# Nanobody design against an Aeropyrum ArnR1-like winged helix-turn-helix domain-containing protein

Target sequence: MARPVEAVKRLLERWLEGRRRGYVLTLVALRRLEERGEEATVERVREEGLRILERTEGRIDWGVTRDEYTVNMVSSVLRELAESGLVEMVDGGRSIVRYRIARDAEEEFLSSFGHLLQLVRMPK

Starting nanobody, numbered sequentially along the chain: QVQLQESGGGLVQAGGSLRLSCAASGNIFSTNIMGWYRQAPGKEREFVAAILSNGITVYADSVKGRFTISRDNAKNTVYLQMNSLKPEDTAVYYCASFTTNYWGQGTQVTVSS

Predicted complex (target, then binder):
Amino acid sequence: MARPVEAVKRLLERWLEGRRRGYVLTLVALRRLEERGEEATVERVREEGLRILERTEGRIDWGVTRDEYTVNMVSSVLRELAESGLVEMVDGGRSIVRYRIARDAEEEFLSSFGHLLQLVRMPK
Amino acid sequence: QVQLQESGGGLVQAGGSLRLSCAASGNIFSTNIMGWYRQAPGKEREFVAAILSNGITVYADSVKGRFTISRDNAKNTVYLQMNSLKPEDTAVYYCASFTTNYWGQGTQVTVSS
Repeated sequence: MARPVEAVKRLLERWLEGRRRGYVLTLVALRRLEERGEEATVERVREEGLRILERTEGRIDWGVTRDEYTVNMVSSVLRELAESGLVEMVDGGRSIVRYRIARDAEEEFLSSFGHLLQLVRMPK
Repeated sequence: QVQLQESGGGLVQAGGSLRLSCAASGNIFSTNIMGWYRQAPGKEREFVAAILSNGITVYADSVKGRFTISRDNAKNTVYLQMNSLKPEDTAVYYCASFTTNYWGQGTQVTVSS
């Protein structure tokens, strides 16, 4: 019940205290893949995050650079987000791990970070 | 872009109170996450508090219970009520839009013992 709010607060603490590892960028990238019906593997999430960084250059400070946003960082970030309850691993039984915004966290994610989706959609 | 204007700083005795204000201009998506950093001489800038337009607040441990952040969405203005001030709260306080990396010029808060 209060778990998604607490996870968002802890994420904000890390982001705002300068311990940024692309957590928010990764959540937004993940959501954009979901909106397009695309599977969210680590590689696909990274590719979307890189496109977002380019599109929003000069307008949004995500706290991570293109050089820092590696496959290893995205993989680690997604696992940390899954441990926090904001993201779920989706196991198809025999294929590459995929991710999604956790069902019980979706409302809080949109309430807290939906503005970023709007900013990403705006032209450069 | 976002423009931020802080006010309310000053000199106060330990145990006293101050209220900082930050008026913001810009689209509502760019001001959704607003708050405050502070920087004391010789130290790195430190997160103090943030508030989202949906009312969620976040505080640094060092200020919990003493500081209260609030916002008036209609005026696009954020407030920091600072109570039970201590000399270690002495710093320049910067209002920030955390989404866009815009921040003001800062307002000095000095707490004397």

All structures and outcomes described here were model predictions, and none was measured experimentally.

## 1. Positions 99 and 100

Serine in place of Thr99 and leucine in place of Thr100, both in the nanobody's CDR3, were predicted to strengthen binding. Ser99 kept a hydrogen bond to target His115 but lost the backbone pairing with target Asp61. Leu100 reached target Leu119, a plausible hydrophobic gain over threonine's marginal contacts. This variant became the parent sequence.

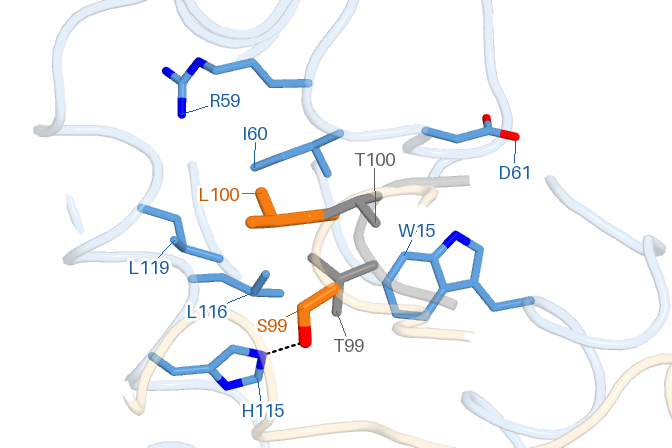
Ser99 and Leu100 near target Asp61, His115 and Leu119, with old side chains gray, new ones orange and target residues blue. Throughout, dashed lines are the polar contacts of just the one model drawn; the discussion ignores those that don't recur across predictions.

## 2. Positions 29 and 99

Tyrosine in place of Phe29 in CDR1 and of Ser99 left predicted binding about the same. Position 29 lost its contacts with target His115, Gln118 and Leu119. Tyr99 gave up the His115 hydrogen bond but lay against target Trp15 and Leu116 and restored the backbone pairing. Gains and losses may have cancelled, and the parent sequence stayed.

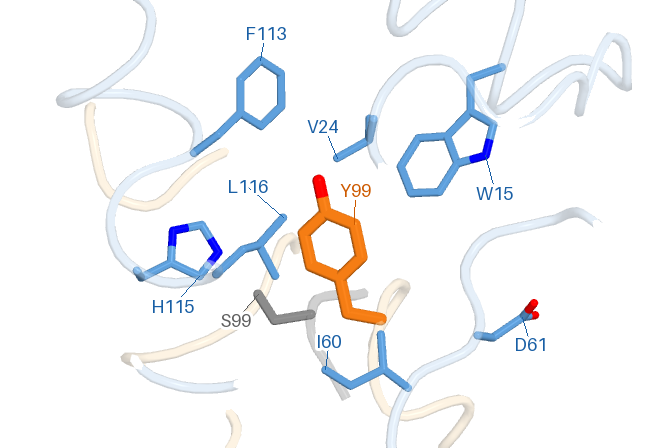
Tyrosine in place of Ser99, near target Trp15, Asp61 and Leu116.

## 3. Positions 33 and 100

With tyrosine in place of Ile33 in CDR1 and valine in place of Leu100, the modelled interface deteriorated. Tyr33 traded target His115 for Trp15, Leu116 and a hydrogen bond to the Ser112 backbone. However, the shorter Val100 missed target Leu119, and nanobody Asn32 lost its hydrogen bond to His115, perhaps outweighing those gains.

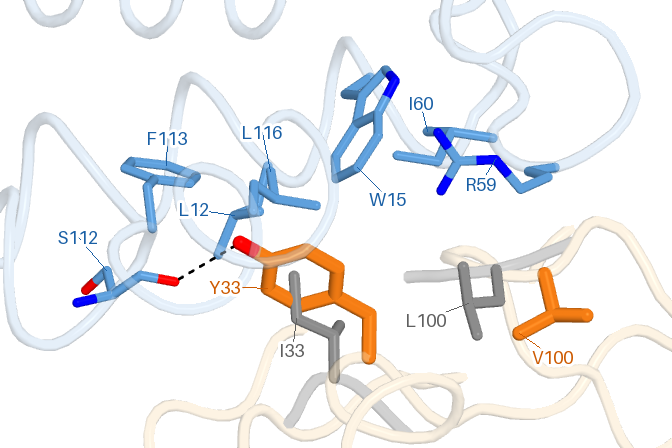
Tyr33 and Val100 with target Trp15, Arg59, Ser112 and Leu116.

## 4. Positions 54 and 100

Glutamine in place of Asn54 in CDR2, with glutamate in place of Leu100, was expected to reduce affinity sharply. Asn54 had hydrogen-bonded to target Glu108, Ser111 and Ser112, whereas the longer amide kept only Ser112. Charged Glu100 merely grazed target Arg59 and Leu119. Either mutation could have been responsible.

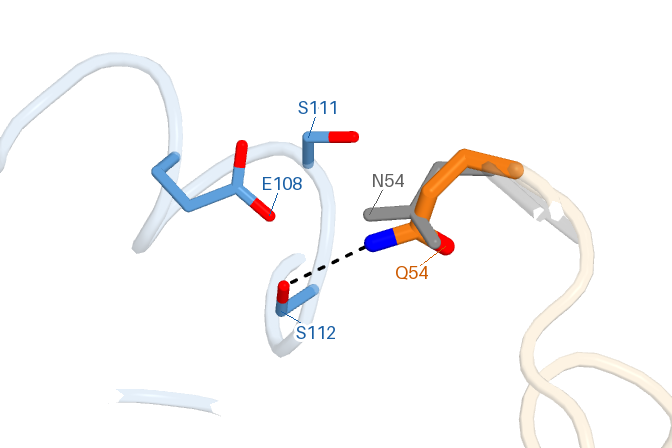
Glutamine in place of Asn54, beside target Glu108, Ser111 and Ser112.

## 5. Positions 29 and 52

A variant with leucine in place of Phe29 and glycine in place of Leu52 in CDR2 badly underperformed in silico. Its placement on the target was too uncertain to assign contacts. In the parent sequence, Leu52 had rested against target Leu12 and Ser112, and Phe29 against the His115 helix, so the mutations may have weakened separate hydrophobic supports.

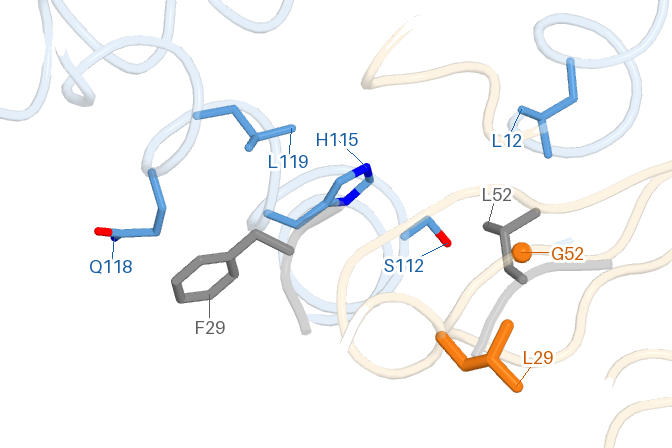
Leu29 and Gly52 laid onto the earlier pose, near target Leu12, Ser112, His115 and Leu119.

## 6. Positions 32 and 100

Phenylalanine in place of Asn32 in CDR1 and tyrosine in place of Leu100 were predicted to weaken binding. Phe32 touched target His115 and Leu116 but could not replace the amide's hydrogen bond, and nanobody Ser99 lost its bond to His115 too. Tyr100 contacted target Asp61 instead of Leu119. Added aromatic bulk apparently did not compensate.

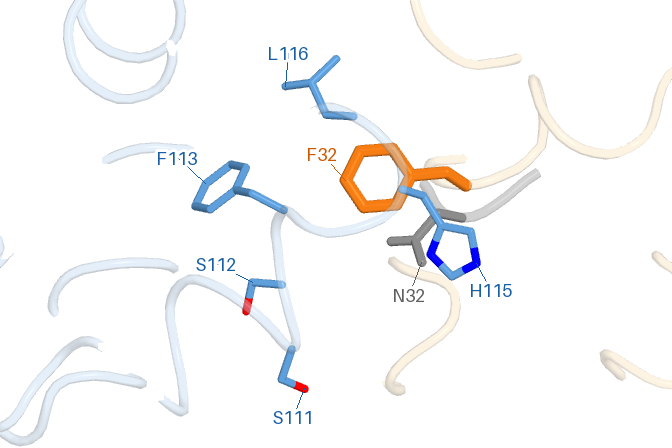
Phenylalanine in place of Asn32, near target His115 and Leu116.

## 7. Positions 100 and 101

Arginine in place of both Leu100 and Asn101 in CDR3 gave what was expected to be a much weaker binder. Arg100 left target Leu119 for glancing contacts, while Arg101 exchanged target Asp61 for a hydrogen bond to the Gly58 backbone. Neither formed a salt bridge, and nanobody Phe29 and Ile33 came away from target His115.

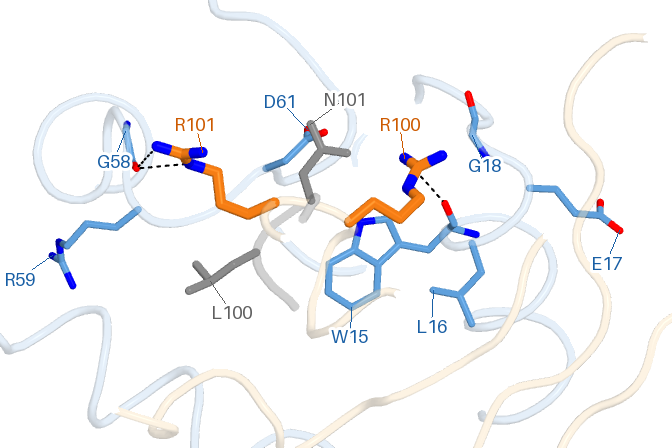
Arg100 and Arg101 near target Gly58 and Asp61, with the old binder laid onto the new pose.

## 8. Positions 33 and 99

With leucine in place of Ile33 and glutamate in place of Ser99, the modelled interface improved. Leu33 moved from target His115 to Leu12 and Trp15, a good hydrophobic match. Glu99 kept the His115 hydrogen bond, lay along His115 and Leu116, and regained the backbone pairing with target Asp61. The nanobody's own Asp61 gained a backbone hydrogen bond to target Glu17, despite their like charges, while Leu100 lost target Leu119. Both mutations entered the parent sequence.

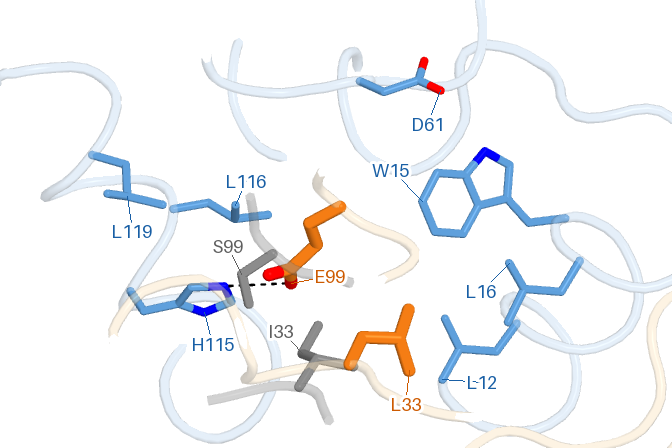
Leu33 and Glu99 among target Leu12, Trp15, Asp61, His115 and Leu116.

## 9. Positions 100 and 101

Asparagine in place of Leu100 and tyrosine in place of Asn101 were predicted to weaken binding greatly. Position 100 stayed peripheral, while Tyr101 spread from target Asp61 along the loop to Gly58. Nanobody Asp61 lost its bond to target Glu17, but the contacts did not readily explain so large a decline.

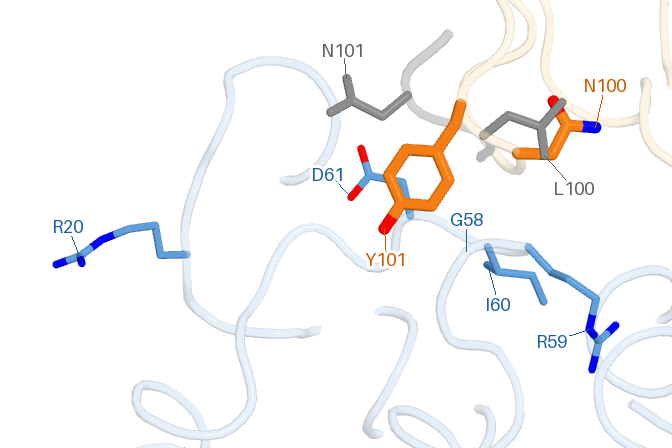
Asn100 and Tyr101 beside the target loop from Gly58 to Asp61.

## 10. Positions 50 and 101

Leucine in place of Ala50 in CDR2 and histidine in place of Asn101 were expected to reduce affinity substantially. Leu50 pressed against target Leu16, which alanine had only brushed, and His101 still touched target Asp61. In the nanobody framework, Phe47 and Asp61 lost target Glu17, and Lys64 lost its salt bridge to target Glu13, suggesting that added bulk had displaced this edge.

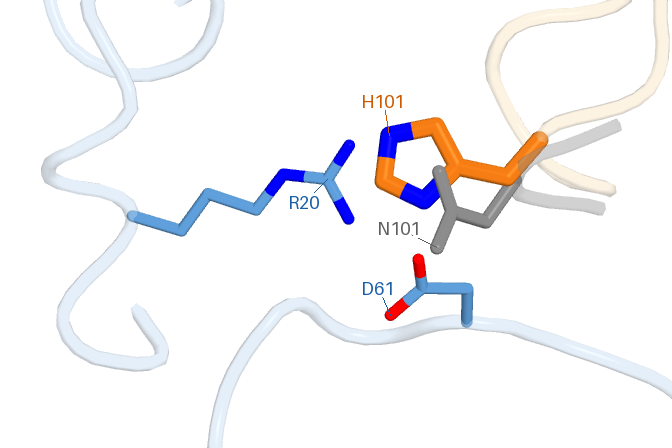
Histidine in place of Asn101, near target Arg20 and Asp61.

## 11. Positions 56 and 100

Tyrosine in place of Ile56 in CDR2 and of Leu100 underperformed in silico by a wide margin. Tyr56 kept target Val5 and Val8, lost Lys9 and hydrogen-bonded to Glu108, while Tyr100 reached target Arg59 and Leu119. Nanobody Asn54 lost its own bond to Glu108, and Asn32 its bond to the target Ser112 backbone, so the new rings may have disturbed a better arrangement.

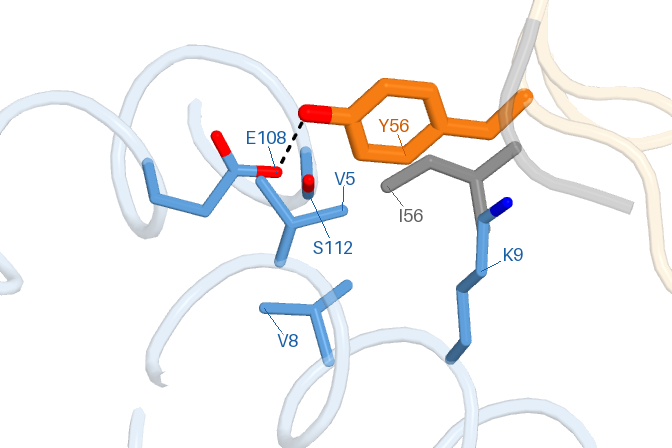
Tyrosine in place of Ile56, near target Val5, Val8, Lys9 and Glu108.

## 12. Positions 50 and 57

The modelled interface deteriorated markedly with valine in place of Ala50 and leucine in place of Thr57, both in CDR2. Val50 gained firmer contact with target Leu16, and position 57 still only skimmed target Lys9. As in step 10, the framework's bonds to target Glu13 and Glu17 disappeared, suggesting little spare room at position 50.

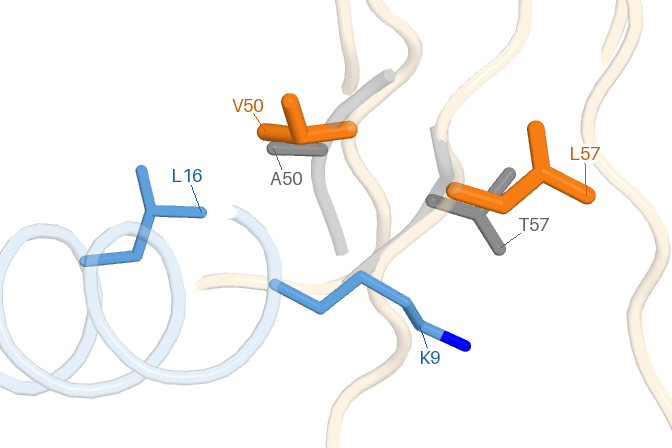
Val50 and Leu57 with target Leu16 and Lys9.

## 13. Positions 32 and 54

Leucine in place of Asn32 and aspartate in place of Asn54 were predicted to weaken binding severely. Leu32 still touched target His115 but lost the hydrogen bonds to it and to the Ser112 backbone. Asp54 kept target Ser111 and Ser112 but put a negative charge beside Glu108, probably turning attraction into repulsion.

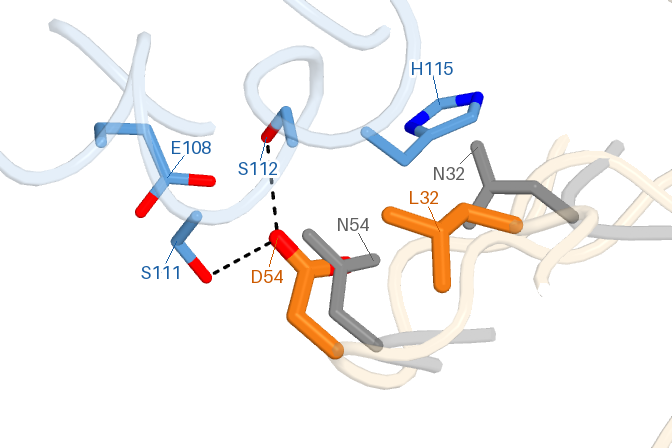
Leu32 and Asp54 facing target Glu108, Ser111, Ser112 and His115.

## 14. Positions 30 and 100

Tyrosine in place of Ser30 in CDR1 and threonine in place of Leu100 were expected to enhance affinity. Serine had made no lasting contact, whereas the tyrosine ring reached hydrophobic target Leu119. Thr100 remained peripheral, like the leucine, lightly touching target Arg59 and Asp61. The ring offered the likelier explanation, though it was not tested alone. Both mutations were carried forward.

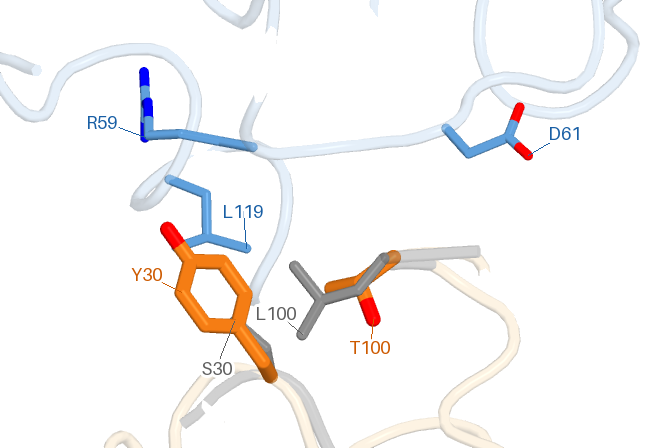
Tyr30 and Thr100 near target Arg59, Asp61 and Leu119.

## 15. Positions 32 and 54

With arginine in place of Asn32 and aspartate in place of Asn54, the nanobody was expected to be a far weaker binder. Arg32 lay against target His115 without asparagine's hydrogen bonds. Asp54 again faced the like charge of target Glu108 and bonded only to Ser111. A new hydrogen bond from nanobody Tyr30 to target Arg59 evidently did not compensate.

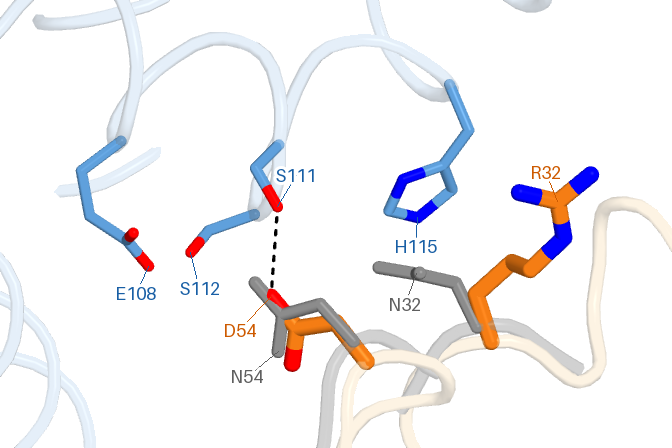
Arg32 and Asp54 beside target Glu108, Ser111, Ser112 and His115.

## 16. Positions 31 and 57

Leucine in place of Thr31 in CDR1 and serine in place of Thr57 made little difference in silico. Position 31 stayed clear of the target, and position 57 remained at the fringe of target Lys9. Nanobody Leu33 lost target Leu12 without evident cost. The parent sequence was retained.

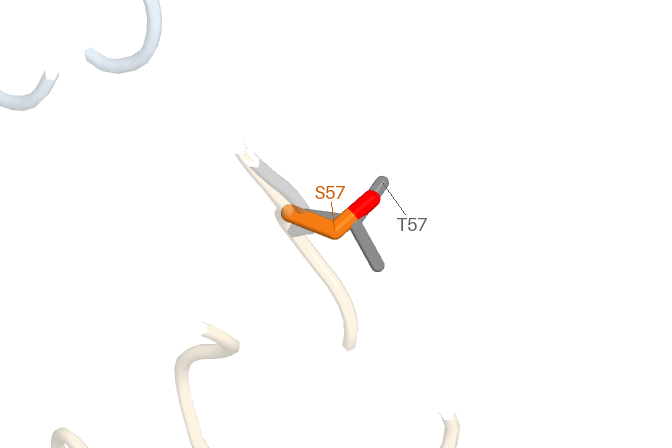
Serine in place of Thr57, with no target residue close enough to be drawn.

## 17. Positions 57 and 99

Serine in place of both Thr57 and Glu99 was predicted to weaken binding considerably. Ser57 again only skimmed target Lys9. Ser99 kept the backbone pairing with target Asp61 but lost glutamate's hydrogen bond and close fit with His115. Since Ser57 had been tolerated in step 16, losing Glu99 was the probable cause.

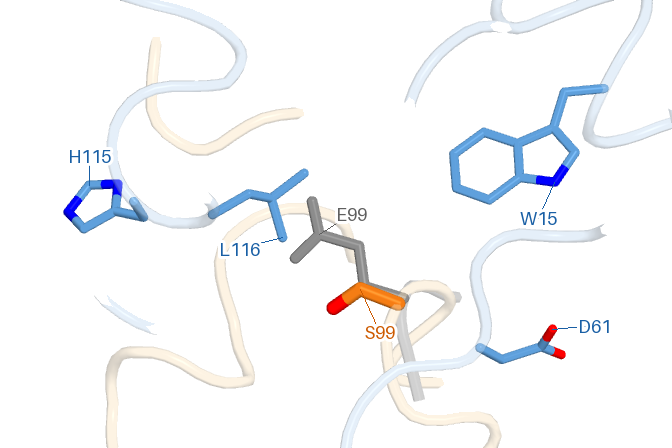
Serine in place of Glu99, near target Asp61 and His115.

## 18. Positions 30 and 98

Asparagine in place of Tyr30 and tryptophan in place of Phe98 in CDR3 strongly underperformed in silico. Both positions kept their target partners, Leu119 and Leu16 respectively. A small amide may cover leucine poorly, and an indole may be too bulky, but the contacts left the decline unexplained.

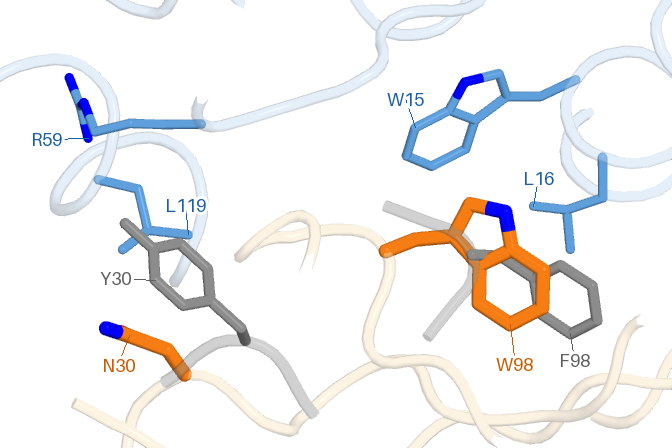
Asn30 and Trp98 with target Leu119 and Leu16.

## 19. Positions 29 and 99

Valine in place of Phe29 and glutamine in place of Glu99 were expected to reduce affinity. The smaller Val29 kept target Leu119 but lost Gln118 and Met122. Gln99 preserved the backbone pairing but traded target His115 for Leu116. Either loss could have mattered.

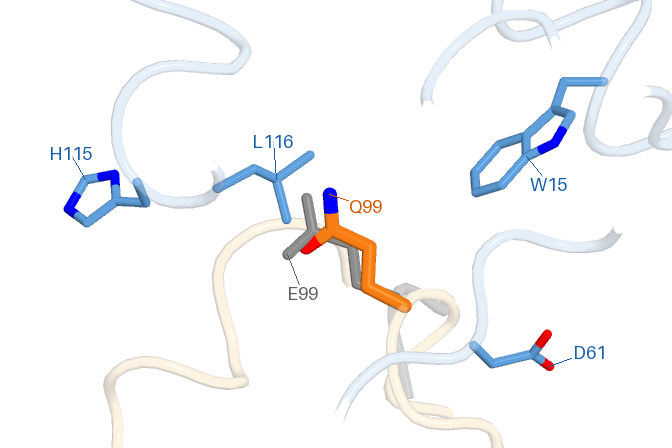
Glutamine in place of Glu99, near target Asp61, His115 and Leu116.

## What the predictions favored

The best design came from step 14. It far outperformed the starting nanobody in silico and had a confidently modelled interface. It carried Tyr30, Leu33 and Glu99, with position 100 back at threonine.

Final sequence: QVQLQESGGGLVQAGGSLRLSCAASGNIFYTNLMGWYRQAPGKEREFVAAILSNGITVYADSVKGRFTISRDNAKNTVYLQMNSLKPEDTAVYYCASFETNYWGQGTQVTVSS

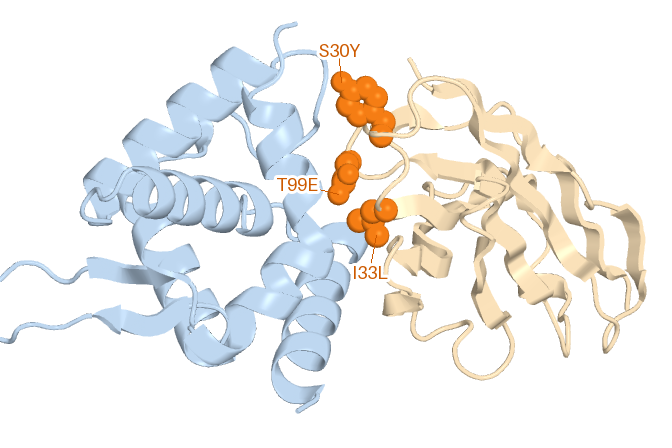
The final complex, with the target pale blue, the nanobody pale orange and side chains differing from the start as orange spheres.

The predictions favored hydrophobic cover for the target's helices. Nanobody Phe29 and Tyr30 supplied aromatic rings around target Leu119, and Phe47 and Phe98 did so at Leu16. Aliphatic Leu33, Leu52, Ile56 and Val58 covered the face running from target Val5 to Trp15.

Polar sites appeared to need closely matched partners: Asn32 for target Ser112 and His115, neutral Asn54 for Glu108, Ser111 and Ser112, and Glu99 for His115 and the Asp61 backbone. Nanobody Asn101 bonded to target Asp61, and Lys64 paired with target Glu13.

Although mutations were always paired, the predictions argued against enlarging nanobody positions 50, 56, 98 or 101, shrinking 29 or 52, replacing Asn32, Asn54 or Glu99, and especially placing a negative charge beside target Glu108. Extra contact was generally unrewarded when established hydrogen bonds were lost with it.